The surface this antibody Fv covers in the model takes in an N-terminal loop, a strand with the loop that follows it, and one side of a helix. It belongs to UPF0125 protein FV185_05700 from an unclassified Ferrovum, and the sequence may represent just one domain.

Target: MICIVGEYVDIKVVYALRDQQWLTSLSVPELTTLEDAIQLSHILDHVPQHEKAQLVFGINGKVRPHHTKLNQGDRVEIYRPRLVNPKEQRRQRA

Starting Fv: VH: DVQLQESGPGLVKPSQSLSLTCTVTGYSITSRGAWNWIRQFPGNELEWMGYINKDGRTNYNPSLKSRISITRDTSKNQFFLQLNPVTTEDTATYYCARIDSSTGALAYWGQGTLVTVSA VL: DIKMTQSPSLMSASPGEKVTMTCSASSSVQAVYWYQQKPRSSPKPWIYLTSRLASGVPARFSGSGSGTSYSLTISSMEAEDAATYYCQQVSNNQLTFGAGTKLEIK

A model of the two together, with the target as the first chain:
Amino acid sequence: MICIVGEYVDIKVVYALRDQQWLTSLSVPELTTLEDAIQLSHILDHVPQHEKAQLVFGINGKVRPHHTKLNQGDRVEIYRPRLVNPKEQRRQRA
Amino acid sequence: DVQLQESGPGLVKPSQSLSLTCTVTGYSITSRGAWNWIRQFPGNELEWMGYINKDGRTNYNPSLKSRISITRDTSKNQFFLQLNPVTTEDTATYYCARIDSSTGALAYWGQGTLVTVSA
Amino acid sequence: DIKMTQSPSLMSASPGEKVTMTCSASSSVQAVYWYQQKPRSSPKPWIYLTSRLASGVPARFSGSGSGTSYSLTISSMEAEDAATYYCQQVSNNQLTFGAGTKLEIK
């Protein structure tokens, strides 16, 4: 857990795959961006950089730009993009 | 746009109280962030002393907790340091600084004021 | 209390050289901050949250690390980079600075 001097928000970061999920809780500076919170969570430390570039980020079930500011209680979500055929594309965005 | 300026006596005798003022312009001290005192000793070592946040709550370096008080006057947009009693080991340049809420960094610093503690 | 140890305390580099300095924490921290200070000036934020450059910092600077080991790197030294660099962490609502690395131009 990061101890932040001043104001902070408490968030969760989730990286979910079909068969497993990683979840961590952390406190971040007030107005921290989505991308910075993911870095601070260390949830992707073992993921190669080229694979990180393919990931999509969201908040509370919705895809969001990387610079989106976080709010108290936000659930930050990390998605893999579609790596499957077109038949399955409707379900990839969750 | 945010500016911080330290002021106060530059010379203080041992066993007396050190009192400094930080005057803030361009941003309200009741807005986001934390308002800090940091000092730099001869030899350039930095020590965080404590902060007062937007709500008036304080947090102090434990090594100073028996001697330090940080207060504010929101109507003048100022916050203050008191250190009592002082010894010659408290000789340092004293800075006030603001924590930025988006980065968590000490983003805005005053120019610093030298305080010499000498008999 | 977490102690921050910077290494080396003093170093020199010629223009164009790659520079790396380190900051070690006595126990694991989540992130470090870096500050640049030149003579007769207050410290300036340089790198925040381990790897993010502060506004106006040249792209030749980078930061990295995790756990107890962190570094600041300059890909190609320039004369204006000569300064003292401090790392800083936050734990238990306390800020702790390293003693600094003084970087000189050859």
């Amino acid at each position: 857990m990061i101890c932040i001097v001043g104001e902070y928000v408490d968030i969760k970061v989730v990286y979910a795959l079909r068969d497993q999920q990683w979840l961590t809780s952390l406190s971040v500076p007030e107005l921290t961006t989505l991308e910075d919170a993911i870095q601070l969570s260390h949830i992707l430390d073992h993921v190669p950089q080229h694979e990180k570039a393919q990931l999509v980020f969201g908040i509370n079930g919705k895809v969001r730009p990387h610079h989106t500011k976080l709010n108290q209680g936000d659930r930050v979500e990390i998605y893999r993009p579609r790596l499957v055929n077109p038949k399955e594309q409707r379900r990839q965005r969750a | 746009d945010v500016q911080l300026q330290e002021s106060g006596p530059g010379l203080v005798k041992p066993s007396q109280s050190l009192s400094l003022t930080c005057t803030v312009t361009g941003y309200s001290i009741t807005s986001r962030g934390a308002w800090n005192w940091i000092r730099q000793f001869p030899g350039n070592e930095l020590e965080w002393m404590g902060y007062i946040n937007k709500d008036g709550r304080t947090n102090y370096n434990p090594s100073l907790k028996s001697r330090i008080s940080i207060t504010r006057d929101t109507s003048k947009n100022q916050f203050f340091l008191q250190l009592n009693p002082v010894t010659t080991e408290d000789t340092a340049t004293y800075y006030c600084a603001r924590i930025d809420s988006s980065t968590g960094a000490l983003a805005y610093w005053g120019q610093g004021t030298l305080v010499t503690v000498s008999a | 209390d977490i102690k921050m140890t910077q290494s080396p305390s003093l170093m020199s580099a010629s223009p164009g050289e790659k520079v790396t300095m380190t900051c070690s924490a006595s126990s694991s921290v989540q992130a470090v901050y870096w500050y640049q200070q030149k003579p007769r000036s207050s410290p300036k934020p340089w790198i925040y949250l381990t790897s993010r450059l502060a506004s106006g910092v040249p792209a030749r600077f980078s930061g990295s690390g995790s756990g107890t080991s962190y570094s600041l790197t300059i890909s190609s030294m320039e004369a204006e980079d000569a300064a003292t660099y401090y790392c800083q962490q936050v734990s238990n609502n306390q800020l702790t600075f390293g003693a600094g690395t003084k970087l000189e131009i050859k």

Every structure here is computed, and every verdict on binding is a prediction from the modeled interface, not a measurement. Antibody residues carry HC (heavy chain) or LC (light chain) and are numbered sequentially along each chain; unprefixed residues are the target's. Each mutant is made from, and compared with, the reference, the best design so far.

## Mutant 1: CDR-L2

LC p.Leu49Phe is strongly favored by the calculation and becomes the reference. The starting Fv cannot be placed with confidence, whereas LC Phe49 rests against Pro29, Asp36 and Leu40, its backbone hydrogen-bonding to Gln39. The broad ring probably covers the nonpolar patch between strand and helix better than leucine can.

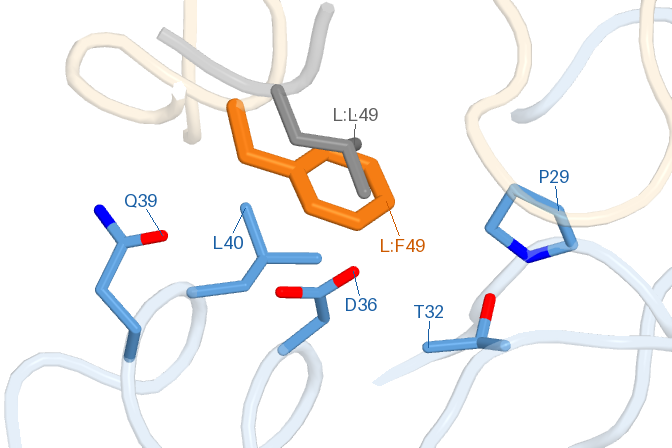
LC p.Leu49Phe near Pro29, Asp36, Gln39 and Leu40, with the old side chain gray, the new one orange and target residues blue. The close-ups each come from a single predicted structure, whose polar contacts are dashed; some don't hold up in repeat predictions, and the text doesn't count them.

## Mutant 2: CDR-H2

HC p.Asn53His ranks about level with the reference and is not kept. Histidine preserves the asparagine's hydrogen bond to Glu7 and adds packing on Gly6 and Glu7, while HC Lys54 gains a salt bridge to Glu7. These extra contacts bring no evident benefit.

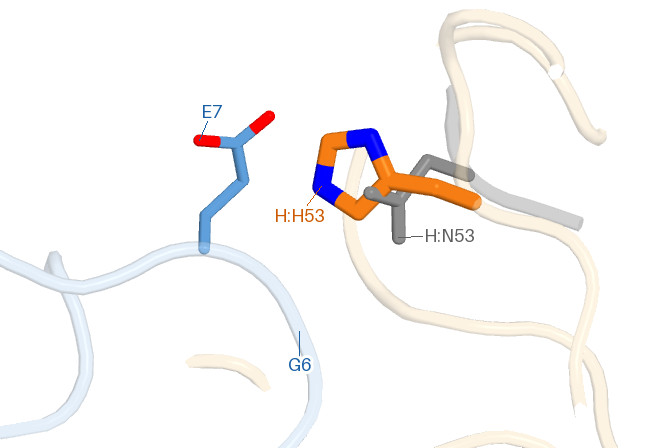
HC p.Asn53His beside Gly6 and Glu7.

## Mutant 3: CDR-H2 and CDR-L3

HC p.Lys54Arg + LC p.Val90His is predicted to strengthen binding, and both substitutions go forward. Arginine, like lysine, lies against Glu7 and pairs with Glu30. LC Val90 only packed on Cys3 and Ile4; histidine contacts Ile4 and Val5 and hydrogen-bonds to the Val5 backbone. New bonds also join LC Gln30 to Ser27, LC Arg52 to Gln39 and LC Asn93 to Cys3, though LC Phe49 releases Gln39. Neither substitution can be credited alone.

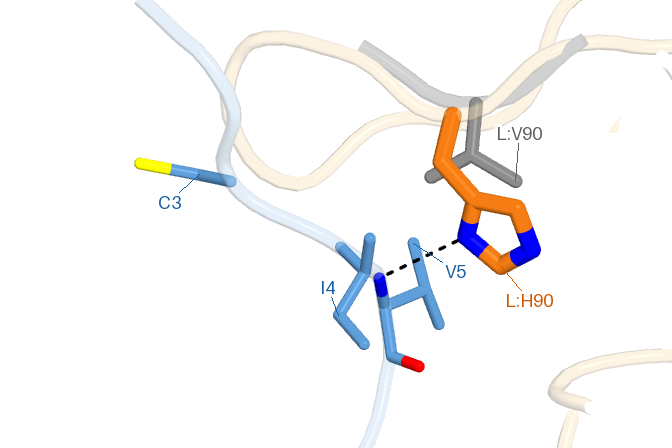
LC p.Val90His beside Cys3, Ile4 and Val5.

## Mutant 4: CDR-H1 and CDR-H3

HC p.Gly33Ala + HC p.Gly104Asp ranks far worse. The glycines only graze Glu30 and Pro29, respectively. The alanine finds no lasting contact, while the aspartate reaches Ile4, Pro29 and the Val5 backbone. However, HC Asn53 loses Glu7, and LC Gln30 loses Ser27 and Leu40. Added bulk at either site may shift the fit.

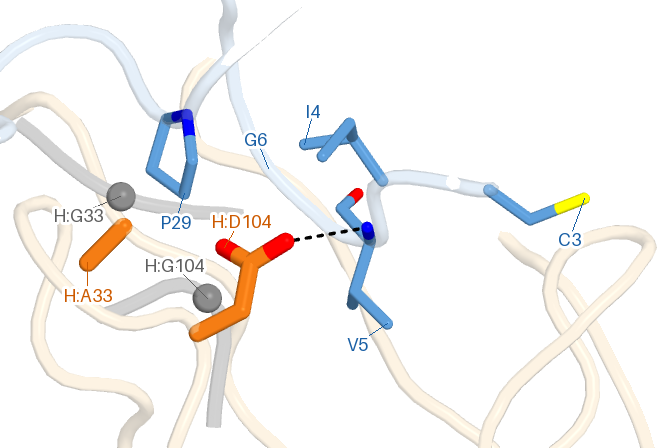
HC p.Gly33Ala + HC p.Gly104Asp, with Cys3, Ile4, Val5, Gly6 and Pro29.

## Mutant 5: CDR-H3 and LC framework

The calculation strongly disfavors HC p.Ser101Arg + LC p.Tyr48Met. Arginine retains the serine's packing on Glu30 and Leu31 but not its hydrogen bonds there. Methionine, lacking a hydroxyl, gives up the tyrosine's bond to Asp36 and makes no stable contact. Neighboring HC contacts with Glu7, Glu30 and Leu31 go too, and either substitution could be responsible.

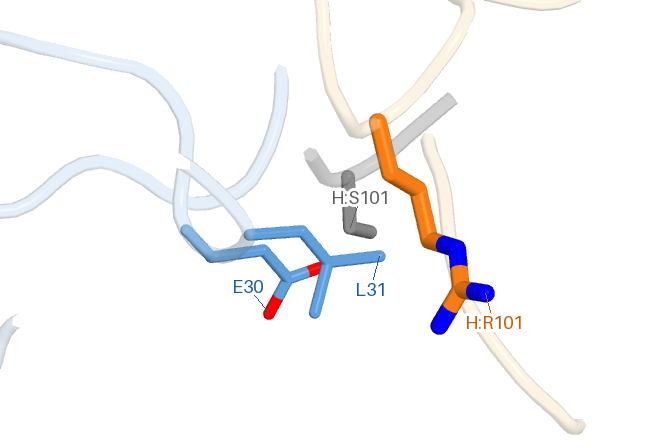
HC p.Ser101Arg beside Glu30 and Leu31.

## Mutant 6: CDR-L1

LC p.Gln30Ser is predicted to weaken binding greatly. Glutamine spans Ile2, Leu26 and Leu40 and hydrogen-bonds to the Ser27 backbone. Serine keeps Ile2 but otherwise turns to Met1 and His42, and LC Asn93 loses its backbone bond with Cys3. Reach seems to matter, since the longer side chain touches loop, strand and helix at once.

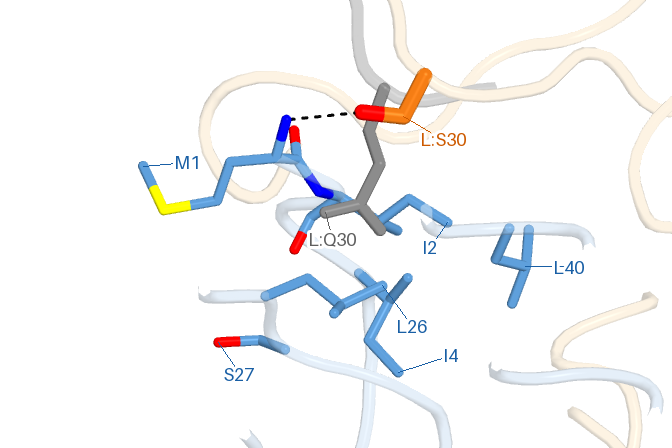
LC p.Gln30Ser among Met1, Ile2, Ile4, Leu26, Ser27 and Leu40.

## Mutant 7: CDR-H2

HC p.Tyr51Asn ranks below the reference. The tyrosine packs against Val5, which asparagine hardly reaches. LC His90 trades its Val5 bond for one to Tyr8, and bonds to Cys3 and Glu7 disappear. Losing the ring plausibly leaves the N-terminal loop less well supported.

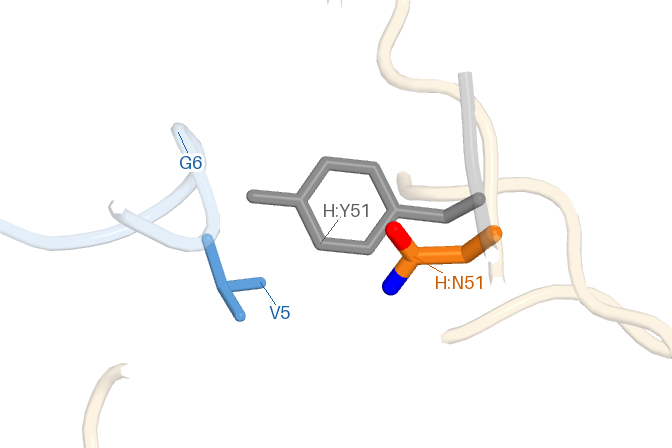
HC p.Tyr51Asn near Val5 and Gly6.

## Mutant 8: CDR-H3

HC p.Gly104Leu is heavily disfavored by the calculation. The glycine just brushes Pro29; with leucine, no reliable complex emerges. Together with the earlier aspartate mutant, this suggests little room for a side chain.

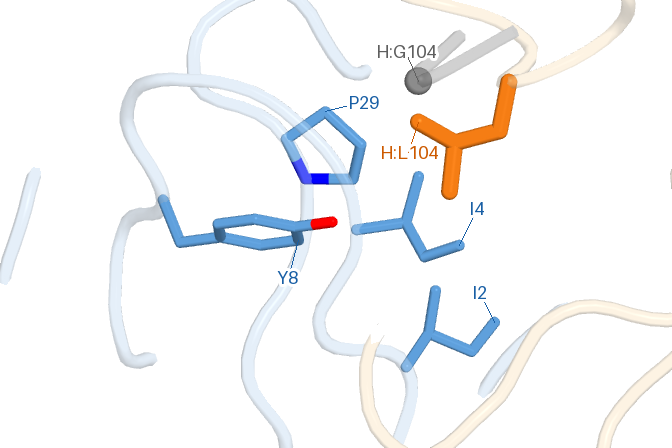
HC p.Gly104Leu with Ile2, Ile4, Tyr8 and Pro29.

## Mutant 9: CDR-H2

Weaker binding is predicted for HC p.Tyr51Phe. The ring still meets Val5, and LC Asn93 even gains packing on Cys3, so the contacts do not explain the drop. With asparagine also ranking lower, both ring and hydroxyl may contribute.

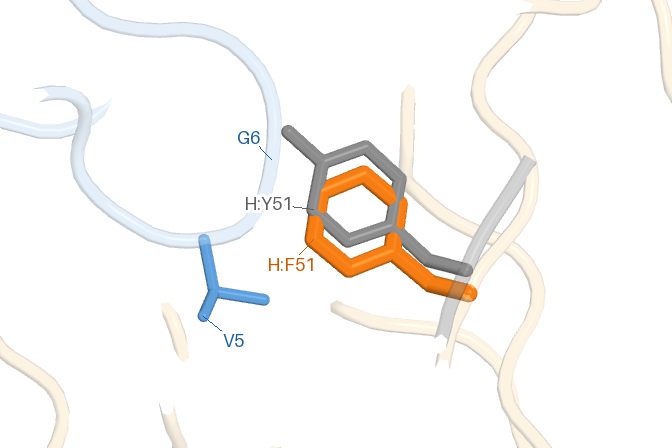
HC p.Tyr51Phe near Val5 and Gly6.

## Mutant 10: CDR-H3 and CDR-L3

HC p.Ser102Lys + LC p.His90Phe ranks worse. Lysine stays on Leu31 but loses the backbone bond to Thr32. Phenylalanine cannot hydrogen-bond to Val5 as histidine does, and it loses steady contact altogether. Bonds to Cys3, Glu7 and Glu30 also vanish. The two substitutions' effects cannot be separated.

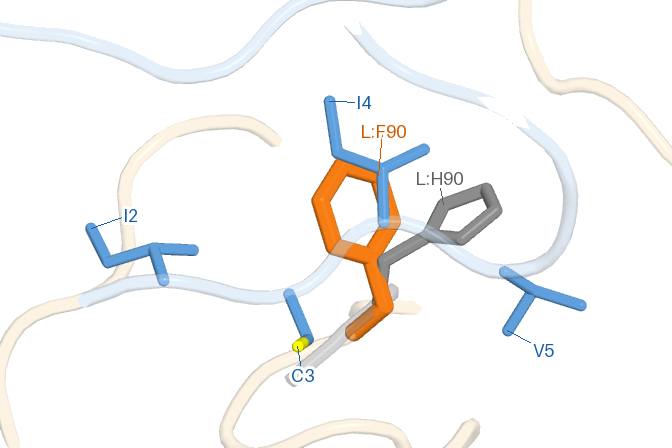
LC p.His90Phe with Ile2, Cys3, Ile4 and Val5.

## Mutant 11: CDR-L3

The calculation favors LC p.His90Asp, which becomes the reference. Aspartate keeps the packing on Ile4 and Val5 and the bond to the Val5 backbone. LC Ser91 now meets Ile2 and pairs backbone to backbone with Cys3, on which LC Asn93 also packs. A compact acceptor may let the two loops lie closer, outweighing the lost bonds from HC Ser101 to Glu30 and LC Arg52 to Gln39.

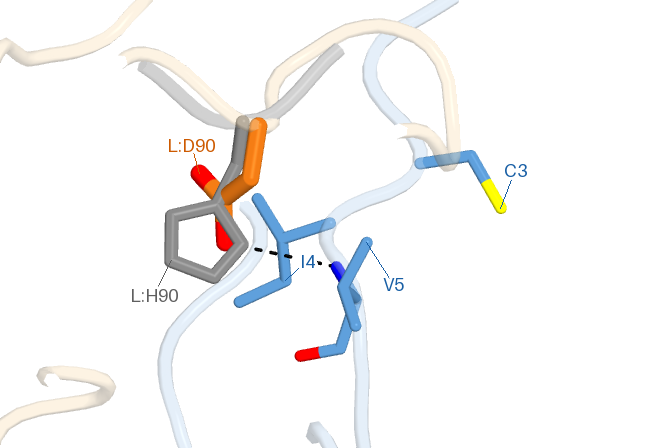
LC p.His90Asp beside Cys3, Ile4 and Val5.

## Mutant 12: CDR-L3

With LC p.Asp90Met, predicted binding weakens sharply. Methionine lies against Ile4 and Tyr8 but forfeits the Val5 bond, and LC Ser91 lets go of Ile2 and Cys3. Despite its hydrophobic neighbors, this position appears to need a polar group that can reach the target's backbone.

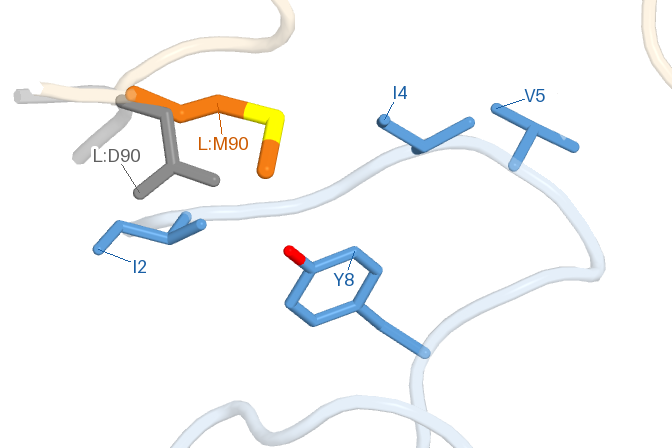
LC p.Asp90Met with Ile2, Ile4, Val5 and Tyr8.

## Mutant 13: CDR-H3

HC p.Ile99Ser falls far below the reference in the ranking. Isoleucine packs on Val5; serine has no consistent partner. Bonds to Glu30, Thr32 and Gln39 return, but LC Asp90 loses Val5, LC Ser91 loses Ile2 and LC Tyr48 loses Asp36. The hydrophobic contact probably holds Val5 in position for its other partners.

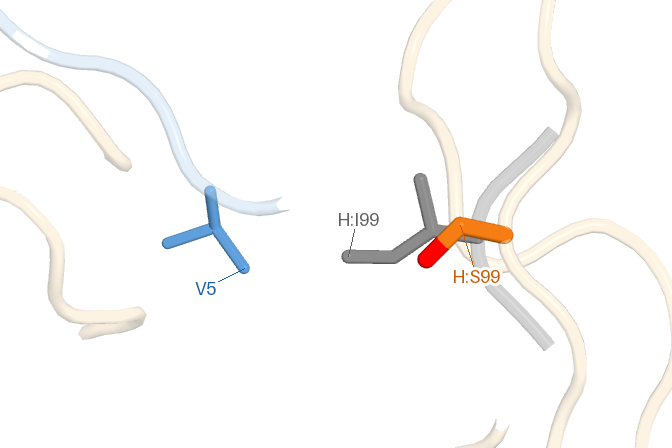
HC p.Ile99Ser beside Val5.

## Mutant 14: CDR-L2

LC p.Arg52Thr is strongly disfavored by the calculation. Arginine forms a salt bridge with Asp36 and leans on Gln39, whereas the threonine mutant has no dependable placement. A short, neutral side chain presumably cannot replace that hold on the acidic helix.

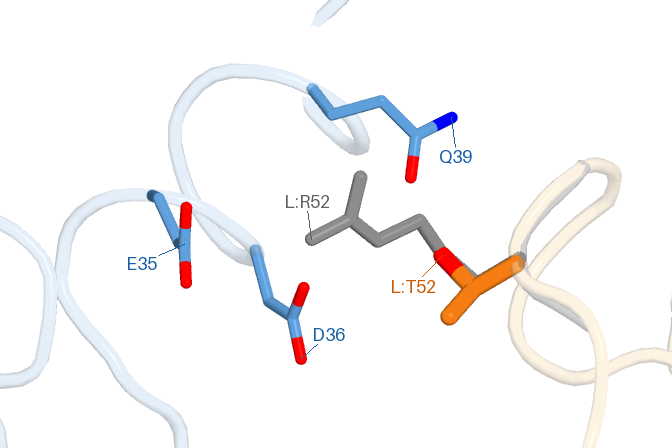
LC p.Arg52Thr, overlaid on the earlier design's pose, near Glu35, Asp36 and Gln39.

## Mutant 15: CDR-H3 and CDR-L3

HC p.Ser101Arg + LC p.Asp90Ser is predicted to weaken binding. The arginine keeps the serine's Leu31 contacts and adds a backbone bond and salt bridge with Glu30, but HC Arg54 loses Glu30 and Glu7, and HC Arg32 loses Leu31. The acid thus seems merely to change partners. LC Ser90 loses the Val5 bond and only skims Cys3 and Ile4. Either change could account for the decline.

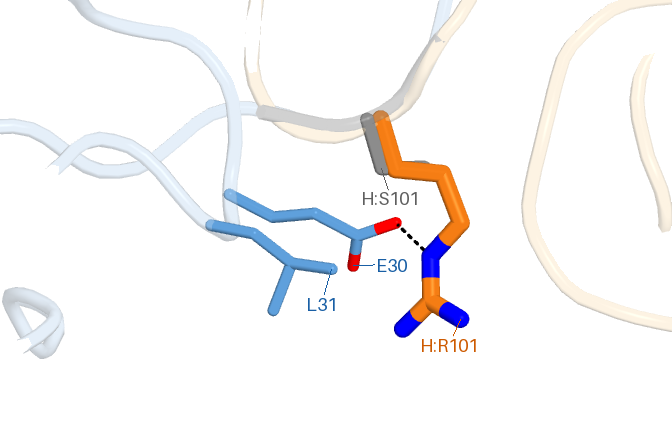
HC p.Ser101Arg beside Glu30 and Leu31.

## What the target asks of a binder

The best design is mutant 11, carrying HC p.Lys54Arg + LC p.Leu49Phe + LC p.Val90Asp relative to the start. It ranks far above the starting Fv, and its predicted interface is moderately confident.

Final Fv: VH: DVQLQESGPGLVKPSQSLSLTCTVTGYSITSRGAWNWIRQFPGNELEWMGYINRDGRTNYNPSLKSRISITRDTSKNQFFLQLNPVTTEDTATYYCARIDSSTGALAYWGQGTLVTVSA VL: DIKMTQSPSLMSASPGEKVTMTCSASSSVQAVYWYQQKPRSSPKPWIYFTSRLASGVPARFSGSGSGTSYSLTISSMEAEDAATYYCQQDSNNQLTFGAGTKLEIK

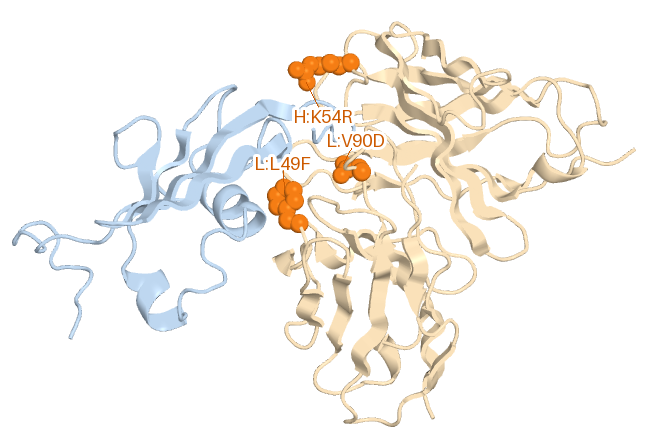
The whole final complex, with the target pale blue, the Fv pale orange and side chains that differ from the start as orange spheres.

At the N-terminal loop, the predictions favor nonpolar packing around Val5, from HC Ile99 and HC Tyr51, combined with hydrogen bonds to the target's backbone. Aspartate serves best at LC 90, ahead of histidine, with LC Ser91 and LC Asn93 pairing with Cys3.

At the strand and helix, they favor an aromatic ring at LC 49 over Pro29 and Leu40, glutamine at LC 30 to reach Ser27, and arginine at LC 52 against Asp36. LC Tyr48 also bonds to Asp36, while HC Arg32 and HC Arg54 pair with Glu30 and HC Ser101 and HC Ser102 cover Leu31, though none of these is tested alone.

The predictions argue against bulk at HC 104, nonpolar side chains at LC 90, replacing HC Tyr51, and shortening LC Gln30, LC Arg52 or HC Ile99. New contacts are a poor guide when they displace those already holding the interface together.